Side-chain substitutions in a minibinder against a GxxExxY protein

The target is a GxxExxY protein from the bacterial candidate phyla, and the sequence here may be a single domain of it.

Target sequence: MATNNTNKKHTVSVKVIYPELSYQIVGILFNAHKELGMYAREKQYGDYIEKALKENGVICEREFDIGGSGNIVDFLIENKIVLELKTVKEMPQDNFRQIQNYLQQTKKRLGILVNFQESHLQPKRIIRIDNV

The site centres on the target strand from Lys124 to Ile129. Around it lie a helix bearing Phe96, Gln100, Leu103 and Gln104, a loop containing Lys15 to Ile17, and the tail from Asp130 to Val132.

The starting 67-residue minibinder: DMTEEEFEKALEELKSPLGYEEVLIDIYPKTKDEELRKRYVKELDEALKEKFGVNPEDMNVVVFDSQ

Structure prediction before any mutation:
Amino acid sequence: MATNNTNKKHTVSVKVIYPELSYQIVGILFNAHKELGMYAREKQYGDYIEKALKENGVICEREFDIGGSGNIVDFLIENKIVLELKTVKEMPQDNFRQIQNYLQQTKKRLGILVNFQESHLQPKRIIRIDNV
Amino acid sequence: DMTEEEFEKALEELKSPLGYEEVLIDIYPKTKDEELRKRYVKELDEALKEKFGVNPEDMNVVVFDSQ
């Protein structure tokens, strides 16, 4: 955890969604990118990530079928975070809509969308707000 | 809805780009009027640029309403 994030330690820590788990996942993503480079196949990144999660005692379900719908999530981690991997030259807007739909269907609050075919990896945090 | 006073306080307390997500997450559930929410998000994005020189797109955070 960074030192005194923003001078509002109580407010900051309460509002950040799964800060420790998401930080751990993002670290694994950067390591996968470092080890495999930007032109590996999606399955290779997935295999690396699954192994790293298991080695760290993090429970995940890979290729999770949402309620038999045929909508397959790349990873559901600790039954909390949806992780979607891409290996595309350009990230179309449909990929953001896809993970938003997955979060709605799984009722999860946090998704991470990452495209490995980039020289500078930029995992995106996608946050679902449920206004009742 | 989040009051102007609450929003202004959140902006004043924004001391680094790391607080951006927290303010964003605070706005959405507390501001049900869509036009007011858009205004607050726009002002937050402008503050991020003015205070820290950071483009909101580079914060790598997207919030959406599941409605």
């Amino acid at each position: 955890m960074a030192t005194n994030n923003t001078n509002k330690k109580h407010t900051v820590s309460v509002k950040v969604i799964y800060p420790e788990l998401s930080y751990q996942i993002v670290g694994i993503l950067f390591n996968a990118h470092k080890e495999l480079g930007m032109y590996a196949r999606e399955k290779q990144y997935g295999d690396y990530i699954e192994k790293a999660l298991k080695e760290n005692g993090v429970i995940c379900e890979r290729e999770f079928d949402i309620g038999g719908s045929g909508n397959i999530v790349d990873f559901l981690i600790e039954n909390k975070i949806v992780l979607e991997l891409k290996t595309v030259k350009e990230m179309p807007q449909d990929n953001f809509r896809q993970i938003q739909n997955y979060l709605q269907q799984t009722k999860k609050r946090l998704g991470i969308l990452v495209n490995f075919q980039e020289s500078h990896l930029q995992p995106k945090r996608i946050i679902r707000i449920d206004n009742v | 809805d989040m009051t102007e006073e609450e929003f202004e306080k959140a902006l004043e307390e924004l001391k680094s780009p790391l607080g951006y997500e927290e303010v964003l997450i605070d706005i959405y559930p507390k501001t049900k009027d869509e036009e007011l929410r858009k205004r607050y998000v726009k002002e937050l994005d402008e503050a991020l640029k003015e205070k820290f020189g950071v483009n909101p797109e580079d914060m790598n955070v997207v919030v959406f309403d599941s409605q």

The binder pairs its C-terminal strand with the target strand through backbone hydrogen bonds and rests its second helix alongside. Each mutant is made from, and compared with, the best design so far, which I call the template. All structures and effects described here are computed predictions, and none has been checked by experiment.

On this prediction, V62K would make binding far weaker. Val62 sits in the binder strand, where its backbone pairs with target Arg125 and Ile127 and its side chain rests on target Phe96 and Ile126. The lysine mutant cannot be placed reliably, so there are no new contacts to read. A charge beside those nonpolar residues is a plausible cause, and the starting design remains the template.

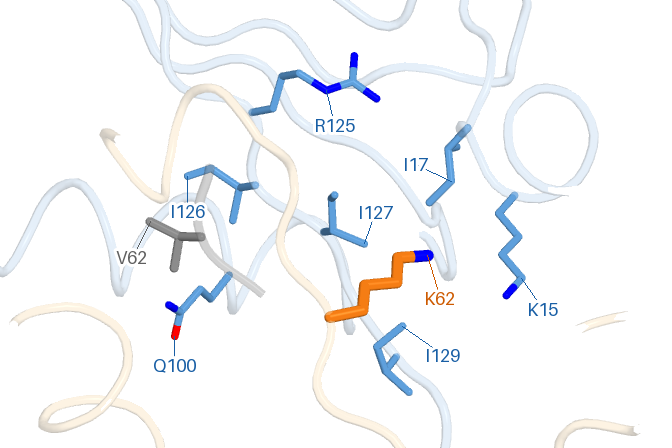
V62K laid onto the earlier design's pose near target Arg125, Ile126 and Ile127, with the old side chain gray, the new one orange and target residues blue. Here and below, any dashes link polar atoms that lie close in one sampled model; only those that persist from model to model count as bonds in the text.

D65V, applied to this binder, yields a far tighter predicted binder. Asp65, further along the strand, touches and hydrogen-bonds to target Asn131, while valine keeps only the packing. Nearby, binder Ser66 loses its packing on target Gln104 and a hydrogen bond to the target Ile129 backbone. It now bonds to Gln104 through its side chain instead of its backbone, and the backbone of binder Gln67 bonds there too. Valine favors strand geometry, so it may steady this segment. This mutant becomes the template.

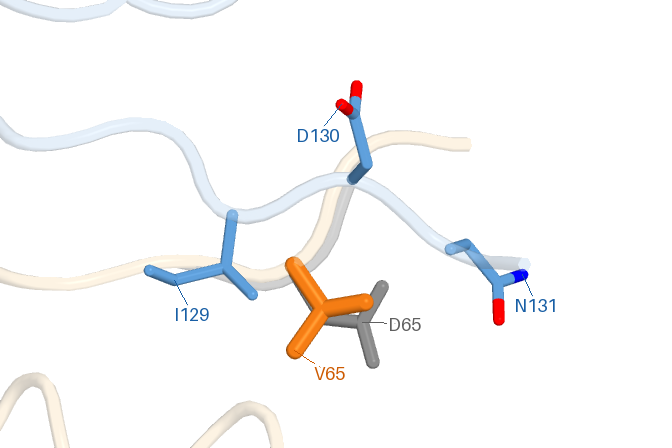
D65V beside target Ile129, Asp130 and Asn131.

With P29E, the modelled association seems to improve. Both proline and glutamate lie against target Ile129 from the binder's second helix, and binder Lys32 gains a hydrogen bond to the backbone of target Val132. Proline lacks the amide hydrogen that helices use, so replacing it may let this stretch settle better. Glu29 is carried forward with Val65.

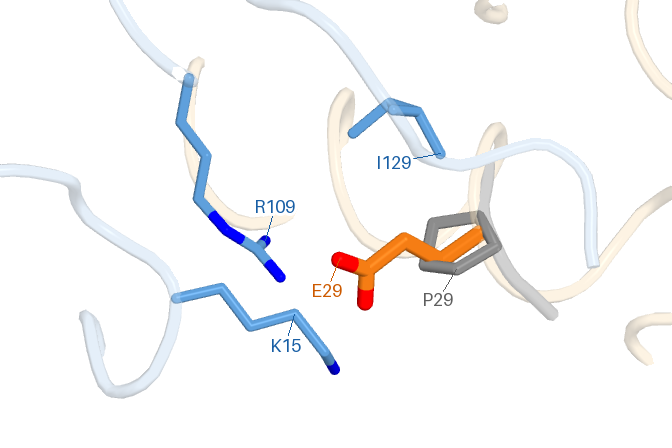
P29E with target Lys15, Arg109 and Ile129.

V61Q is predicted to make the binder bind worse. Val61 in the binder strand leans on target Arg125, whereas glutamine only grazes that residue and target Ile127. Contacts gained elsewhere, binder Glu21 with target Val16 and binder Val62 with target Phe96, do not make up the difference. Valine's compact packing and strand preference probably both matter, and it stays.

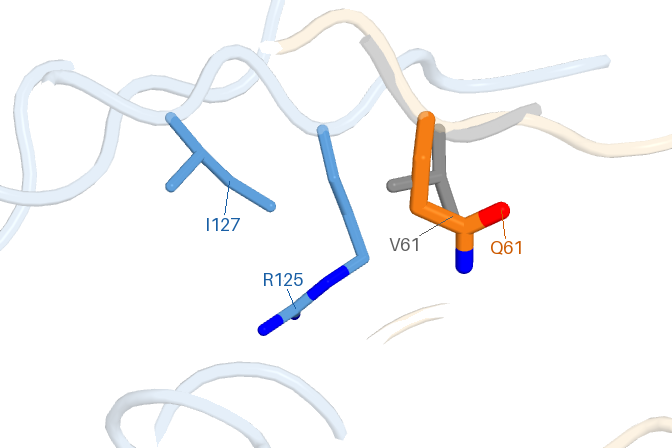
V61Q next to target Arg125 and Ile127.

The V62H mutant looks like neither a better nor a worse binder than the template in the model. Histidine preserves the backbone pairing and the contact with target Ile126, and adds target Phe96 and Lys124, while binder Lys32 loses its bond to target Val132. A mostly neutral ring apparently fits where charged lysine does not. The template keeps valine.

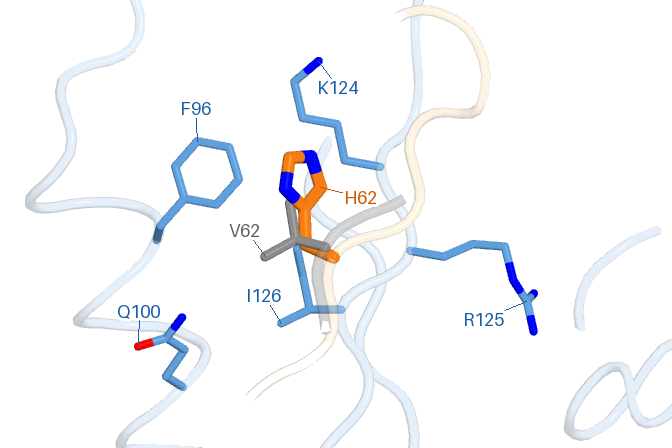
V62H among target Phe96, Lys124 and Ile126.

By the calculation, E57R would leave binding about the same. Glu57, in a binder loop, only brushes target Lys124, and arginine finds no lasting partner. The position seems too peripheral for a charge reversal to matter, and the substitution is not kept.

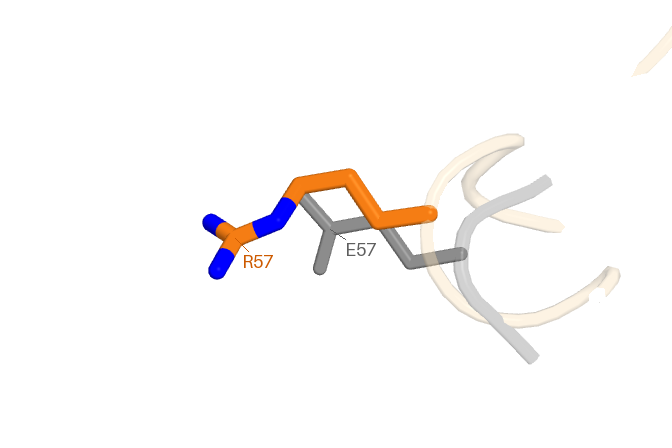
E57R, with no target residue close enough to be drawn.

E22T yields a binder predicted to be roughly equivalent to the template. Glu22 on the second helix skims the target from Val12 to Lys15, and threonine makes a hydrogen bond to the Lys15 backbone. A bond at the rim may do little more than replace one to water. The template is unchanged.

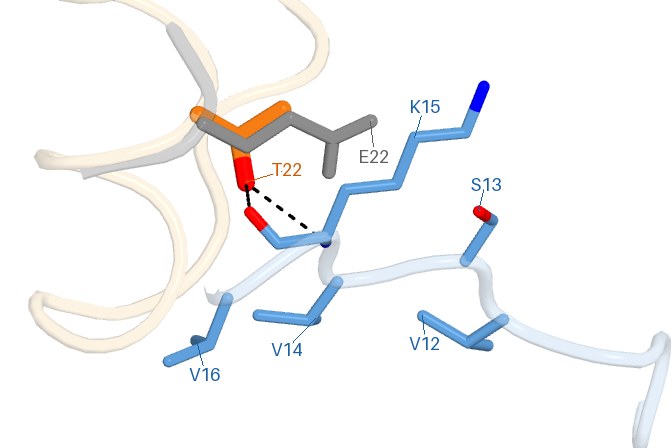
E22T alongside target Val12 to Val16.

With Y28F, F64L and S66T together, the computed association seems to deteriorate sharply. Phe64 in the binder strand reaches between the target's helix and strand, touching Gln100, Leu103, Gln104, Ile126, Ile127 and Arg128. Leucine keeps the backbone pairing but packs only against Gln100 and Ile126. Binder Thr66 loses the hydrogen bond to target Gln104, as does binder Gln67, although Thr66 gains packing on the target helix and a backbone bond to target Asn131. Binder Phe28 settles against target Ile129. I suspect the smaller side chain at 64, but this mutant cannot separate the three, and none is kept.

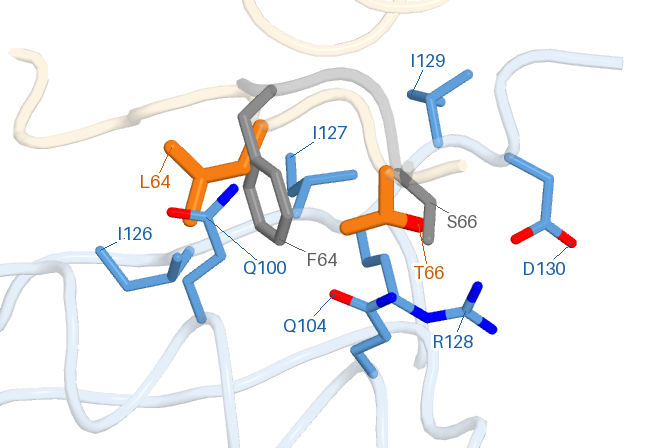
F64L and S66T with target Gln100, Gln104, Ile126 and Arg128.

S66E is expected to make the binder bind much as before. Ser66, just past the binder strand, hydrogen-bonds to target Gln104. Glutamate trades that bond for packing and forms salt bridges with target Lys107 and Arg128, but it also comes close to the negative charge of target Asp130. The gains and costs may cancel, and serine stays.

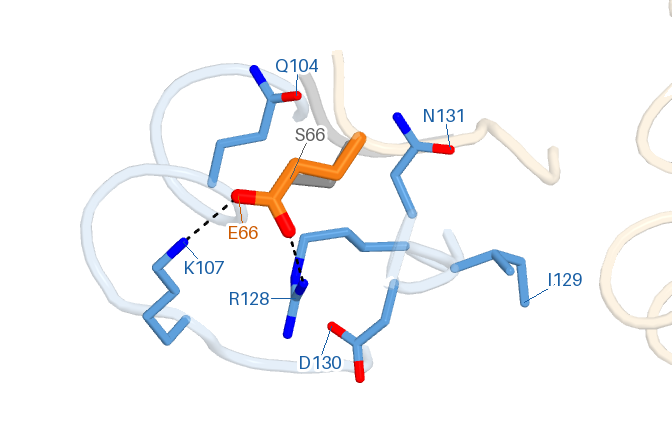
S66E among target Gln104, Lys107, Arg128 and Asp130.

The E22K mutant looks about level with the template in predicted binding. Lysine lies against target Lys15, where glutamate has only glancing contact with the loop. Since acidic, neutral and basic residues fare alike, binder position 22 appears permissive. The template stays as it is.

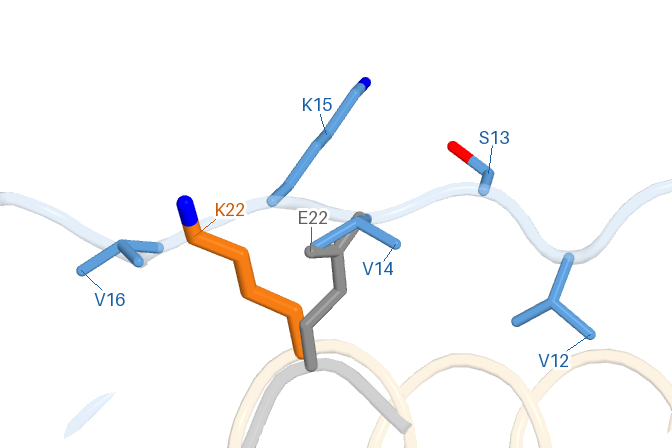
E22K beside target Val14, Lys15 and Val16.

On this prediction, E21V, E22T and V61Q together would make binding far weaker. In the template, binder Glu21 packs against target Arg125 and Ile127 and forms a salt bridge with the arginine, which binder Val61 also touches. The mutant has no trustworthy bound arrangement. E22T alone is neutral and V61Q alone is harmful, so losing the salt bridge may compound the damage, though E21V is not isolated. The set is dropped.

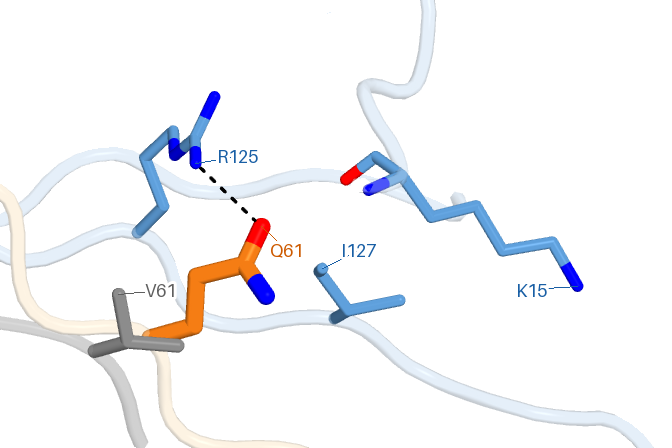
V61Q from the triple mutant, with target Lys15, Arg125 and Ile127.

Q67L gives a binder with about the same computed affinity as the template. The binder's terminal residue bonds to target Gln104 through its backbone, which leucine does just as glutamine does. That probably explains the indifference to the side chain, and glutamine is retained.

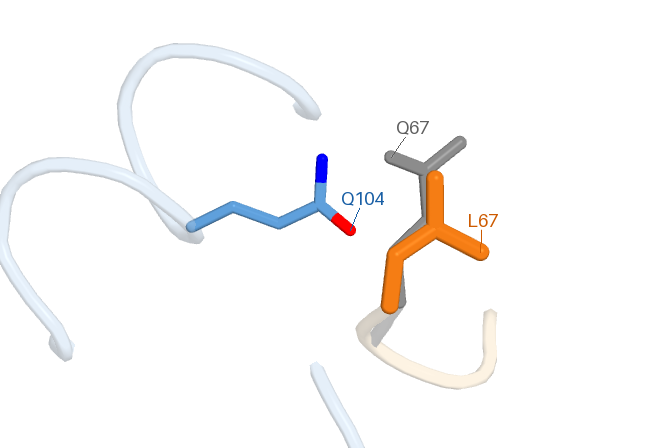
Q67L next to target Gln104.

With E21K, the predicted association seems to deteriorate. Lysine still touches target Ile127 and picks up target Val16, but the salt bridge to target Arg125 gives way to neighbouring positive charges. Binder Lys32 also loses its bond to target Val132. This single substitution suggests that an acid suits position 21, and Glu21 stays.

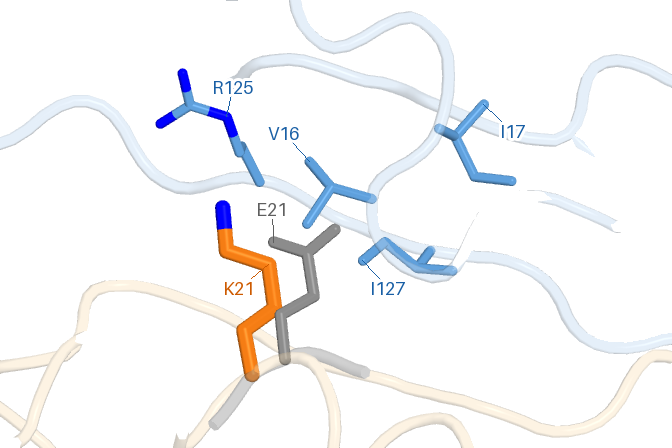
E21K with target Val16, Ile17, Arg125 and Ile127.

Y28F, E29D and K32F together are modelled as making the binder bind worse. Binder residue 28 has only marginal contact with target Ile129 with either ring, and the shorter Asp29 largely loses the packing that Glu29 makes there. Binder Phe32 rests on target Val132 in place of lysine's hydrogen bond to its backbone. Either loss could contribute, and the template takes none of the three.

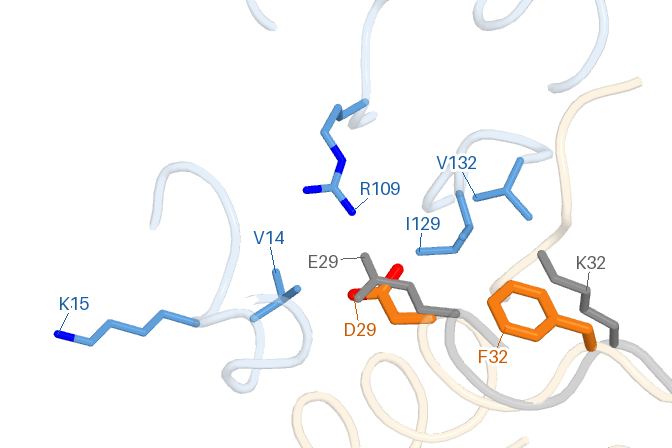
E29D and K32F near target Arg109, Ile129 and Val132.

The mutant combining G19D, E22A and V62H looks like a better binder than the template in the prediction. Gly19 on the second helix has no stable contact, whereas aspartate packs against target Lys15 and forms a salt bridge with it. Binder Ala22 rests on the same lysine, which Glu22 only skims. Binder His62 again adds target Phe96 and Lys124. Binder Glu21 gives up packing on target Arg125 but holds the salt bridge, and gains contact with target Val16 and a hydrogen bond to the target Ile17 backbone. V62H alone is neutral, so the new charge pair is an appealing explanation, but the substitutions may act together. All three enter the template.

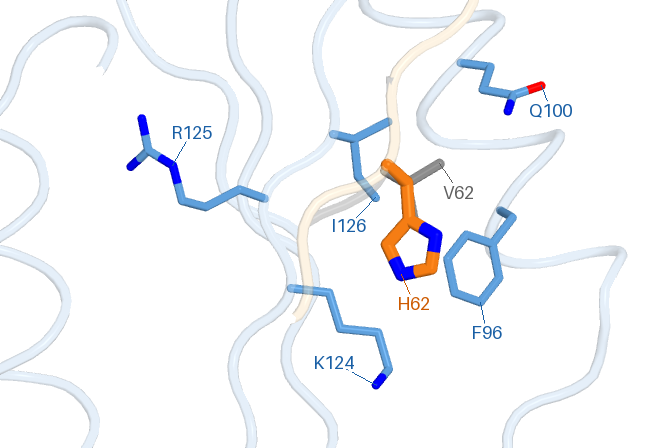
V62H from the triple mutant, among target Phe96, Lys124 and Ile126.

According to the model, L18D would make binding little different. Leu18 on the second helix lightly touches target Lys15 and Val16, and aspartate is similarly tentative with target Ser13 and Val16. Neither seems engaged enough to matter, and leucine stays.

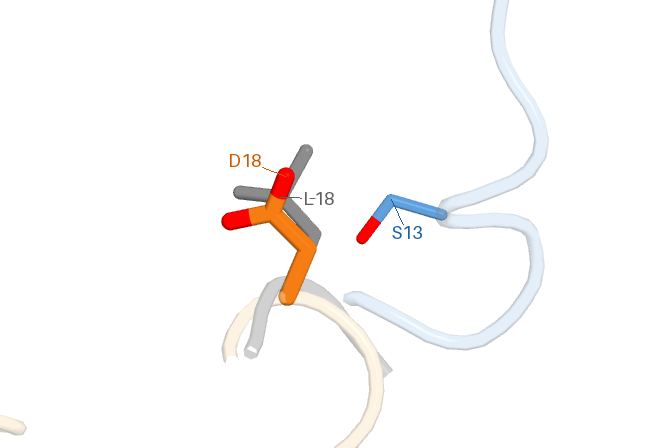
L18D near target Ser13.

Y28R, applied to the template, yields a looser predicted binder. Tyrosine and arginine at this helix position both only graze target Ile129, so the contacts do not explain the loss. Tyrosine is retained.

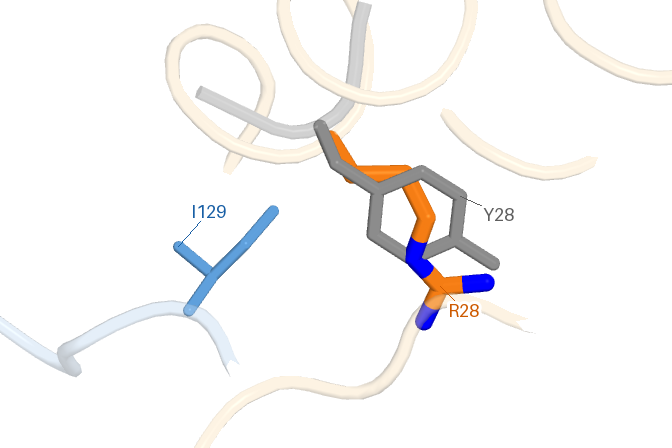
Y28R beside target Ile129.

With N60D, F64R and S66Y, the modelled association seems to deteriorate greatly. Binder Asp60 replaces asparagine's hydrogen bond and packing on target Lys124 with a salt bridge. Binder Tyr66 spreads onto target Gln100 and Gln104 and bonds to the Gln100 backbone, but the hydrogen bonds from binder residues 66 and 67 to Gln104 disappear. Binder Arg64 keeps the strand pairing yet packs only against Gln100. Putting a charge where the phenyl ring meets target Leu103 and Ile126 is a likely cost, although it is not tested alone. The template stands.

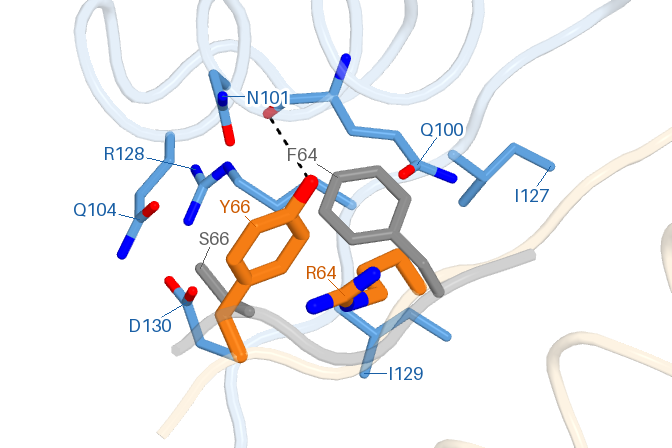
F64R and S66Y with target Gln100, Gln104, Ile127 and Arg128.

The best design of the series carries G19D, E22A, P29E, V62H and D65V. It is predicted to bind far better than the start, and its interface is modelled with confidence.

Its sequence: DMTEEEFEKALEELKSPLDYEAVLIDIYEKTKDEELRKRYVKELDEALKEKFGVNPEDMNVHVFVSQ

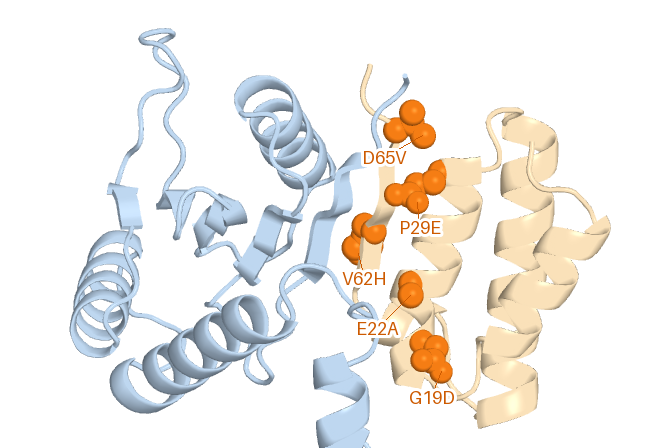
The whole final complex, with the target pale blue, the binder pale orange and the side chains that differ from the start as orange spheres.

For this target, the predictions favor a binder whose backbone at positions 60, 62, 64 and 66 pairs with target Arg125, Ile127 and Ile129. Along that stretch they favor valine at 61 and 65, valine or histidine at 62, and Phe64 spanning the target's helix and strand, though the case for Phe64 rests on combined substitutions. Binder Ile25 and Val63 supply nonpolar contact with target Ile127, but neither is varied here.

On the binder helix, the predictions favor an acid at 21 facing target Arg125, glutamate over proline at 29 and, as a set with His62, Asp19 and Ala22 against target Lys15. Binder positions 18, 22, 57, 66 and 67 tolerate the single substitutions tried. The models argue against lysine at 21 or 62, glutamine at 61, arginine at 28, and combinations that give up the ring at 64 or replace Tyr28, Glu29 and Lys32 together.